# Fitting a Minibinder to Damage-Inducible Protein DinB

This site on damage-inducible protein DinB, from Alphaproteobacteria, posed a problem of mixed chemistry. Aromatic and aliphatic side chains lay among arginines, histidines, a lysine and loop backbone, so a binder had to cover greasy surface while accommodating polar groups.

Target sequence: MISAEYCRLMARYNTWQNASLVTAADGLTNVDRWKDRGAFFQSIAATLNHIYWADALMLQRLKGNERPEETIKHSLTSPSDWDDFKTLRLQRNEEIEEWAARLLDADLNGIVVWYPGDGSTRIEKPKALCAIQLFNHQTHHRGQVHAMLTAAGAEPEPTDLSMLP

Starting minibinder, 89 residues: MKLSKEEKEFLRKALKVFEEKMEEADLNGDQEGMKEAFENFKEAVKAEGLSDVFDEVYAKGRKKLGEGNPNIFLLYVYIDLALDDLINQ

Predicted starting complex, target first:
């Protein structure tokens, strides 16, 4: 389905694009980052928080990490401090790159198993599909952030994968 | 509004079920699953005789989201947060 080299490429792309959006958002005031702009999660900051939280959940499935401490109800509002978010987002980017750097093609042939909710239901999915979804989910919501940033007059970097430095 | 220990315990359990169903539905993009989880939570709270609690947190959540906004996931988030505040008073 995909290779370990695909995952390494997409991890670098995610690091580049996340840094681009964070830099653009850093140029806004905190009020402007939290302003309701009509997006699915309303604001730039809430959407960025959701991406960060969802990364942790998907990495739990891919790496066997513990579930994130924050529950879904706080996923949009935690972290509340912009400097904390920048630090945490950078650390998560590095974690994803380190995961991809250690991958072998054979690691992507397996399944992942998790037990949502009360633990009574077992879900099995191809590990490669879960890896694709990590990157796809980020890109989907980054598109929402990019739209809000450009509407706010910010200037994120180009988004084409072929322009990856 | 003051809630008994028993009412808080019920609400915590109901909210955990609601949260778990919403999380799974969101990750699967399952809009019908989100609606079902919401209706099940609403009915469970009403059946326990806590309709006033539901009405209060629903009104708070709807105000935060915007009256015409159809986003049931965000409505859930704001209801969850409002209820958590109420339980922890």
């Amino acid at each position: 389905m995909i290779s370990a080299e695909y995952c390494r490429l997409m991890a670098r792309y995610n690091t580049w694009q996340n840094a681009s959006l964070v830099t653009a958002a850093d140029g806004l005031t905190n009020v402007d980052r939290w302003k309701d702009r009509g997006a699915f999660f309303q604001s730039i900051a809430a959407t960025l928080n959701h991406i960060y939280w969802a990364d942790a959940l998907m990495l739990q499935r891919l790496k066997g990490n513990e579930r994130p401490e924050e529950t879904i109800k706080h996923s949009l509002t935690s972290p509340s401090d912009w400097d904390d978010f920048k630090t945490l987002r950078l650390q998560r980017n590095e974690e994803i790159e380190e995961w991809a750097a250690r991958l072998l093609d054979a690691d992507l042939n397996g399944i992942v198993v998790w037990y949502p909710g009360d633990g009574s239901t077992r879900i099995e999915k191809p590990k490669a599909l879960c890896a694709i979804q990590l990157f796809n989910h980020q890109t989907h919501h980054r598109g929402q952030v990019h739209a809000m940033l450009t509407a706010a007059g910010a200037e994120p970097e180009p988004t084409d994968l072929s322009m990856l430095p | 509004m003051k809630l008994s220990k028993e009412e808080k315990e019920f609400l915590r359990k109901a909210l955990k079920v609601f949260e778990e169903k919403m999380e799974e539905a969101d990750l699967n993009g399952d809009q019908e699953g989100m609606k079902e989880a919401f209706e099940n939570f609403k009915e469970a709270v009403k059946a326990e005789g806590l309709s006033d609690v539901f009405d209060e947190v629903y009104a708070k959540g709807r105000k935060k989201l915007g009256e015409g906004n159809p986003n049931i996931f965000l409505l859930y988030v704001y209801i969850d947060l409002a209820l958590d505040d109420l339980i922890n008073q």

All structures here were predicted, and every verdict on binding was computed from their interfaces rather than measured. Each mutant was made from the running best binder and compared with it, and only improvements were carried forward.

## 1. Aspartate 84 to proline

Asp84, in the binder's fourth helix, formed a salt bridge with target Lys73. Proline was predicted to be harmful, and the mutant could not be placed reliably on the target. Proline lacks both the charge and a backbone amide hydrogen, so it may have disturbed the helix as well as removing the bridge.

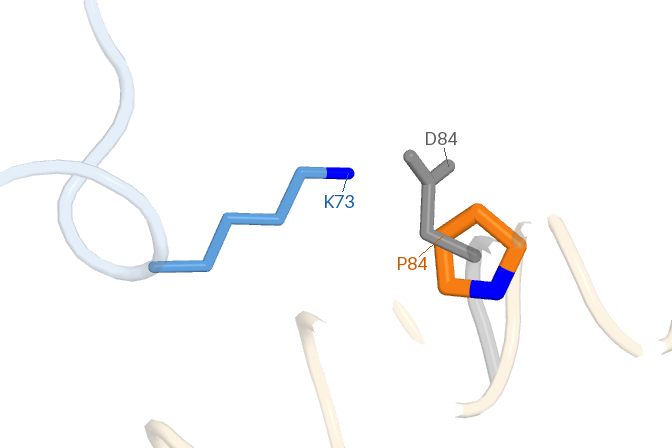
Aspartate 84 to proline is laid onto the earlier design's pose near target Lys73, with the old side chain gray, the new one orange and target residues blue. Dashes in these pictures mark polar contacts in a single prediction; the description keeps to bonds found in a majority of the models.

## 2. Glutamate 20 to lysine and lysine 64 to leucine

Glu20, in the binder's first helix, rested against target Gly117, while Lys64, in the third, grazed target Gln42. Computed binding went down. No trustworthy bound arrangement emerged, so neither swap could be singled out as the cause.

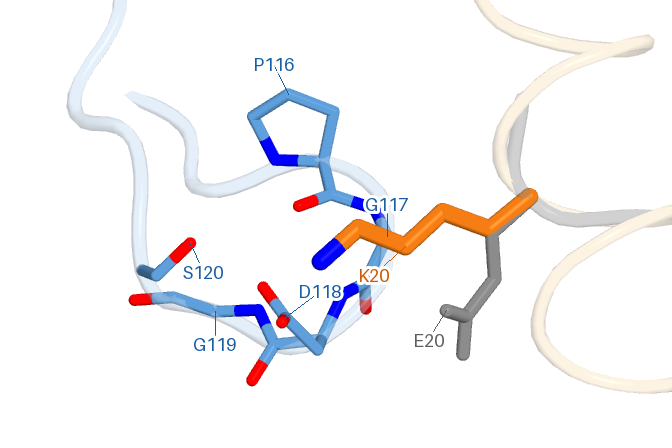
Glutamate 20 to lysine is overlaid on the earlier pose beside target residues Pro116 through Ser120.

## 3. Glutamate 20 to serine and glycine 29 to histidine

Binder Glu20 lay against target Gly117, and Gly29, in a binder loop, had no consistent partner. This mutant was predicted to bind better and became the running best. Ser20 hydrogen-bonded to the Gly117 backbone, while His29 leaned on target His140 and hydrogen-bonded to His141. These polar contacts may have helped, but the gain belonged to the pair of swaps.

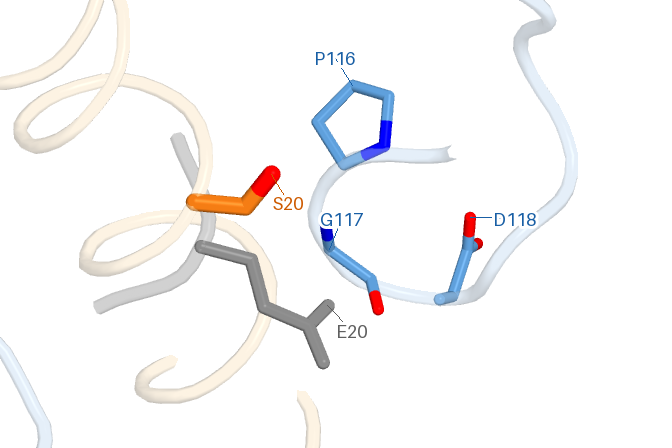
Glutamate 20 to serine is shown with target Pro116, Gly117 and Asp118.

## 4. Methionine 34 to tryptophan

Met34, in the binder's second helix, only brushed target Phe40. Predicted affinity hardly moved, and methionine stayed. Tryptophan did settle against Phe40, but losses elsewhere, including binder Glu23's packing with target Trp53 and Leu57, may have offset that contact.

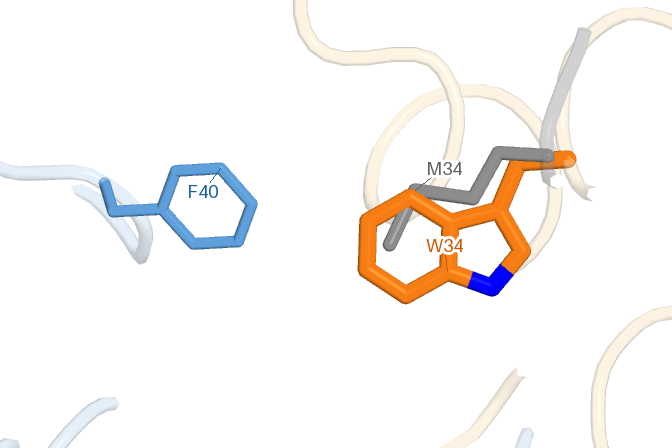
Methionine 34 to tryptophan appears beside target Phe40.

## 5. Lysine 21 to tryptophan

Lys21, in the binder's first helix, made no lasting contact with the target. The swap was predicted to be helpful and was kept. Trp21 covered target Pro116, Gly117 and Thr121, and binder Val17 now met the same loop. Either the added packing or the removal of a positive charge near an arginine-bearing site could have been responsible.

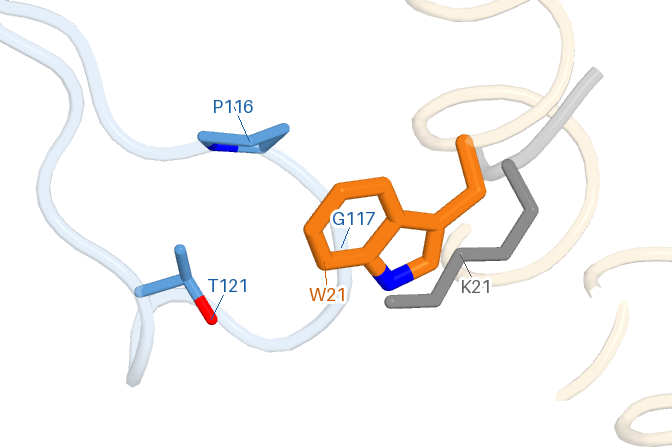
Lysine 21 to tryptophan is drawn with target Pro116, Gly117 and Thr121.

## 6. Aspartate 80 to methionine

Asp80, in the binder's fourth helix, lay against target Lys73 and formed a salt bridge with it. Predicted affinity increased greatly, and the mutant became the running best.

Met80 contacted both Ile72 and Lys73 of the target. Binder Met22 also reached Ile72, and binder Glu23 gained a hydrogen bond to its backbone. The gain came despite the loss of the salt bridges from both Asp80 and Asp84. A flexible nonpolar side chain probably suited isoleucine and the hydrocarbon stem of lysine better than a carboxylate, which is costly to strip of water.

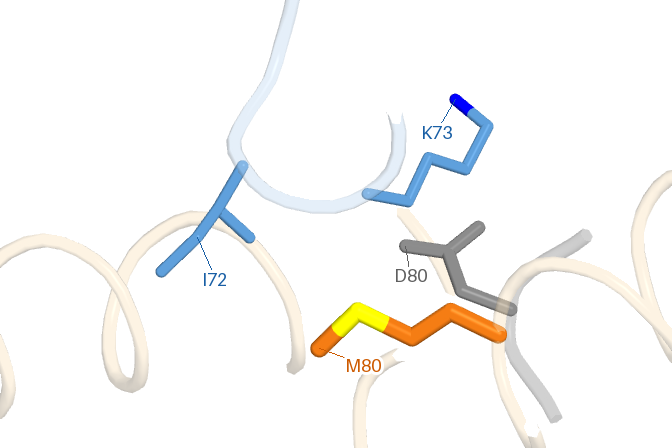
Aspartate 80 to methionine is shown with target Ile72 and Lys73.

## 7. Leucine 81 to tyrosine

Next along the binder helix, Leu81 touched target Lys73 and His74. The mutant was less likely to bind, by the model. Tyrosine stayed against Lys73 and hydrogen-bonded to its backbone, and binder Asp84 regained its salt bridge, but the His74 contact disappeared. Leucine's nonpolar fit was apparently worth more than the added polar bonds.

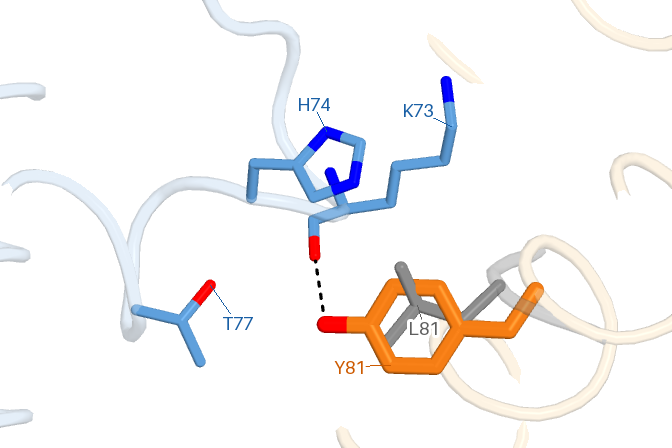
Leucine 81 to tyrosine appears with target Lys73, His74 and Thr77.

## 8. Valine 17 to isoleucine

Val17, in the binder's first helix, sat against target Gly117 and Asp118. The swap was predicted to be harmless but no advance, so valine remained. Isoleucine met the same residues, suggesting that its extra carbon found little more to cover.

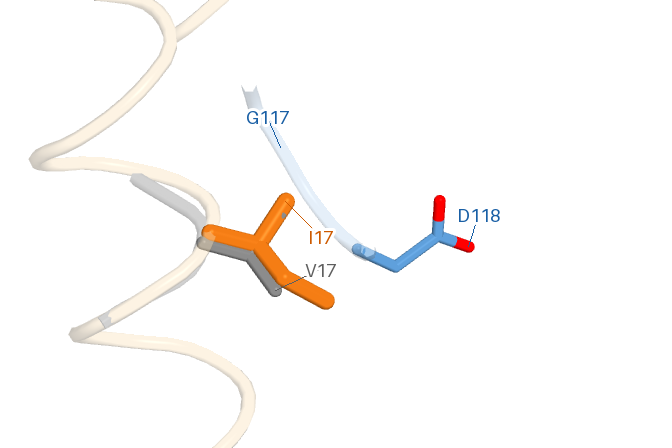
Valine 17 to isoleucine is drawn beside target Gly117 and Asp118.

## 9. Tryptophan 21 to asparagine

Binder Trp21 lay across target Pro116, Gly117 and Thr121. Computed binding was about the same with asparagine, although it only skimmed Pro116 and Gly117. The gain in mutant 5 therefore probably owed more to removing lysine than to adding a large ring. Tryptophan stayed in the running best.

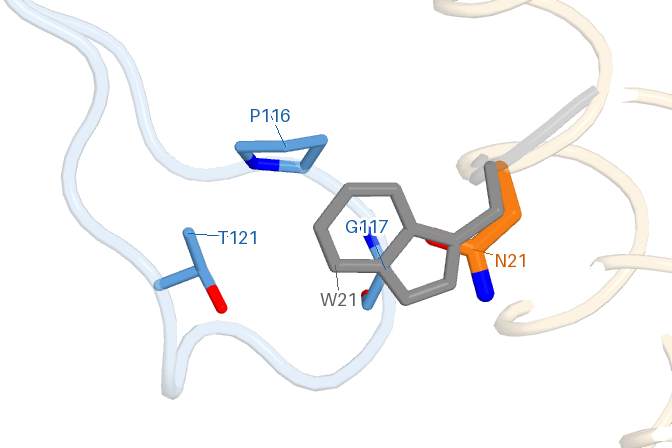
Tryptophan 21 to asparagine is shown with target Pro116, Gly117 and Thr121.

## 10. Histidine 29 to glutamine

Binder His29 touched target His140 and hydrogen-bonded to His141. Predicted affinity held roughly steady, and histidine was retained. Glutamine scarcely reached either partner, so those loop contacts seemed dispensable.

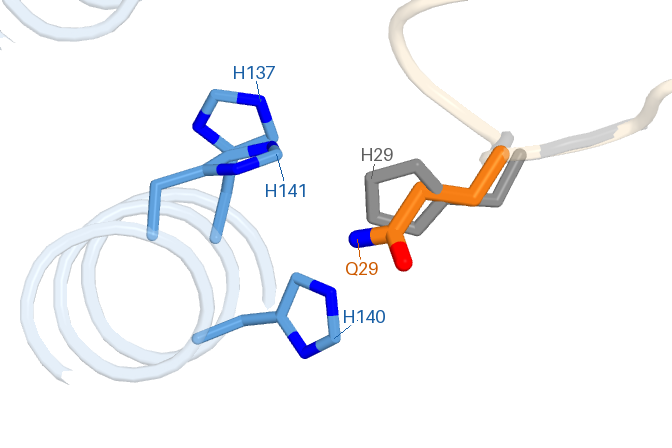
Histidine 29 to glutamine appears near target His137, His140 and His141.

## 11. Valine 17 to isoleucine and serine 51 to glycine

Binder Val17 contacted target Gly117 and Asp118, whereas Ser51, in the binder's third helix, had no regular target partner. The mutant was about as likely to bind, by the model, and was set aside. Ile17 kept valine's partners and Gly51 found none, consistent with an essentially unchanged interface.

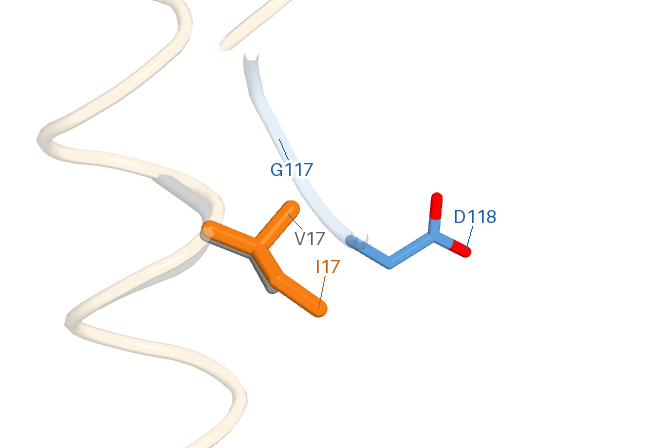
Valine 17 to isoleucine is pictured with target Gly117 and Asp118.

## 12. Glutamate 23 to asparagine

Glu23, in the binder's first helix, nestled against target Trp53, Leu57 and Ile72, formed a salt bridge with Arg67 and hydrogen-bonded to the Ile72 backbone. Computed binding went down sharply. Asparagine kept only the contacts with Trp53 and Leu57. Shorter and uncharged, it presumably could neither reach Ile72 nor complement Arg67.

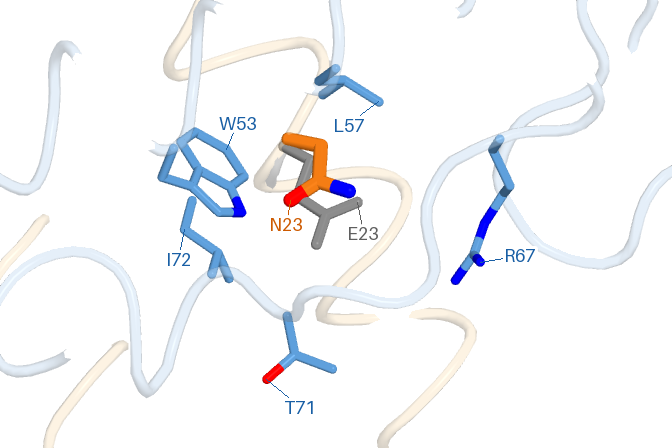
Glutamate 23 to asparagine is shown among target Trp53, Leu57, Arg67, Thr71 and Ile72.

## 13. Glutamate 24 to isoleucine

The neighboring binder residue, Glu24, formed a salt bridge with target Arg61 and both touched and hydrogen-bonded to Trp114. This mutant was predicted to bind worse. Isoleucine lay against target Trp114 and Pro116 but could make neither polar bond, and its packing apparently failed to compensate.

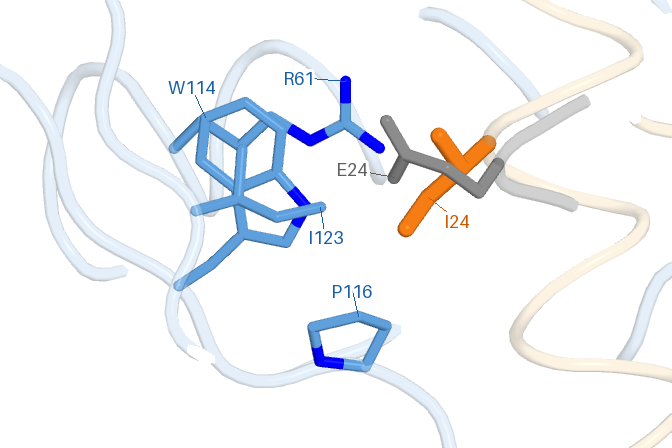
Glutamate 24 to isoleucine is drawn with target Arg61, Trp114, Pro116 and Ile123.

## 14. Methionine 22 to leucine

Met22, also in the binder's first helix, rested on target Ile72. The swap left computed binding essentially unchanged and was not adopted. Leucine made the same contact, suggesting that either nonpolar side chain could serve.

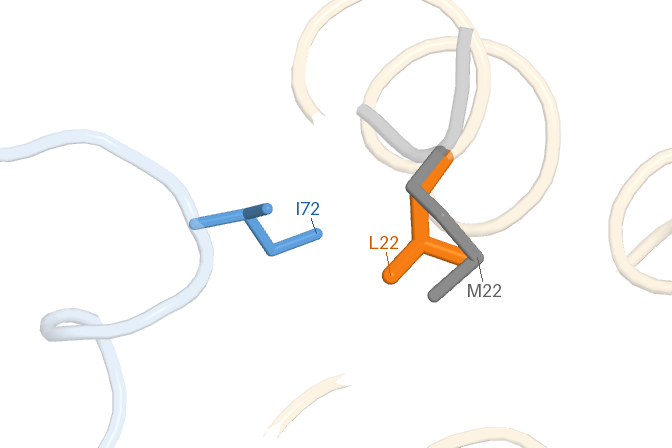
Methionine 22 to leucine appears beside target Ile72.

## 15. Valine 17 to isoleucine and serine 20 to glutamate

Binder Val17 met target Gly117 and Asp118, while binder Ser20 touched Gly117 and hydrogen-bonded to its backbone. Predicted affinity showed no clear change, and the running best stood. Ile17 kept the same partners. The restored Glu20 preserved the backbone hydrogen bond, reached target Pro116 and formed a salt bridge with Arg67. Since isoleucine alone had been neutral, serine seemed unnecessary in this setting, and the contacts left the gain in mutant 3 unexplained.

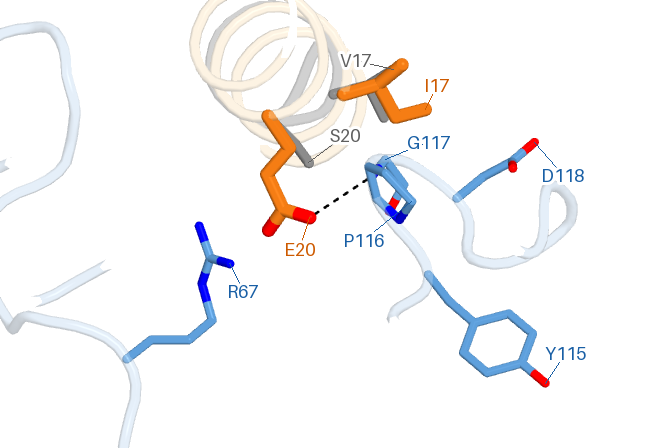
Serine 20 to glutamate and valine 17 to isoleucine are shown with target Arg67 and Tyr115 through Asp118.

## The resulting design

The overall best was mutant 6, predicted to bind far better than the starting design. It carried glutamate 20 to serine, lysine 21 to tryptophan, glycine 29 to histidine and aspartate 80 to methionine.

Final sequence: MKLSKEEKEFLRKALKVFESWMEEADLNHDQEGMKEAFENFKEAVKAEGLSDVFDEVYAKGRKKLGEGNPNIFLLYVYIMLALDDLINQ

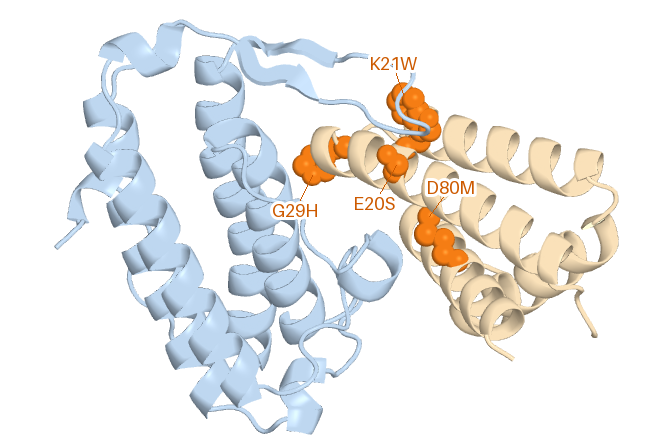
The whole final complex shows the target in pale blue and the binder in pale orange, with side chains that differ from the start as orange spheres.

## What the target wanted from a binder

The predictions favored an interface carried by the binder's first and fourth helices. On the first, they favored glutamates at positions 23 and 24, paired with target Arg67 and Arg61 respectively. On the fourth, they favored nonpolar Met80 and Leu81 against the target's stretch from Ile72 to His74. Binder Asn71, Phe73, Leu74 and Val77 also contacted the target but were never varied.

Other binder positions were tolerant in the model: valine or isoleucine at 17, serine or glutamate at 20, tryptophan or asparagine at 21, methionine or leucine at 22, and histidine or glutamine at 29.

The predictions argued most strongly against a short neutral side chain at 23 and aspartate at 80. They also disfavored lysine at 21, isoleucine at 24, tyrosine at 81, proline at 84, and the combination of lysine at 20 with leucine at 64. Overall, they favored answering the target's two arginines with negative charge, and the patch around its Lys73 with nonpolar packing.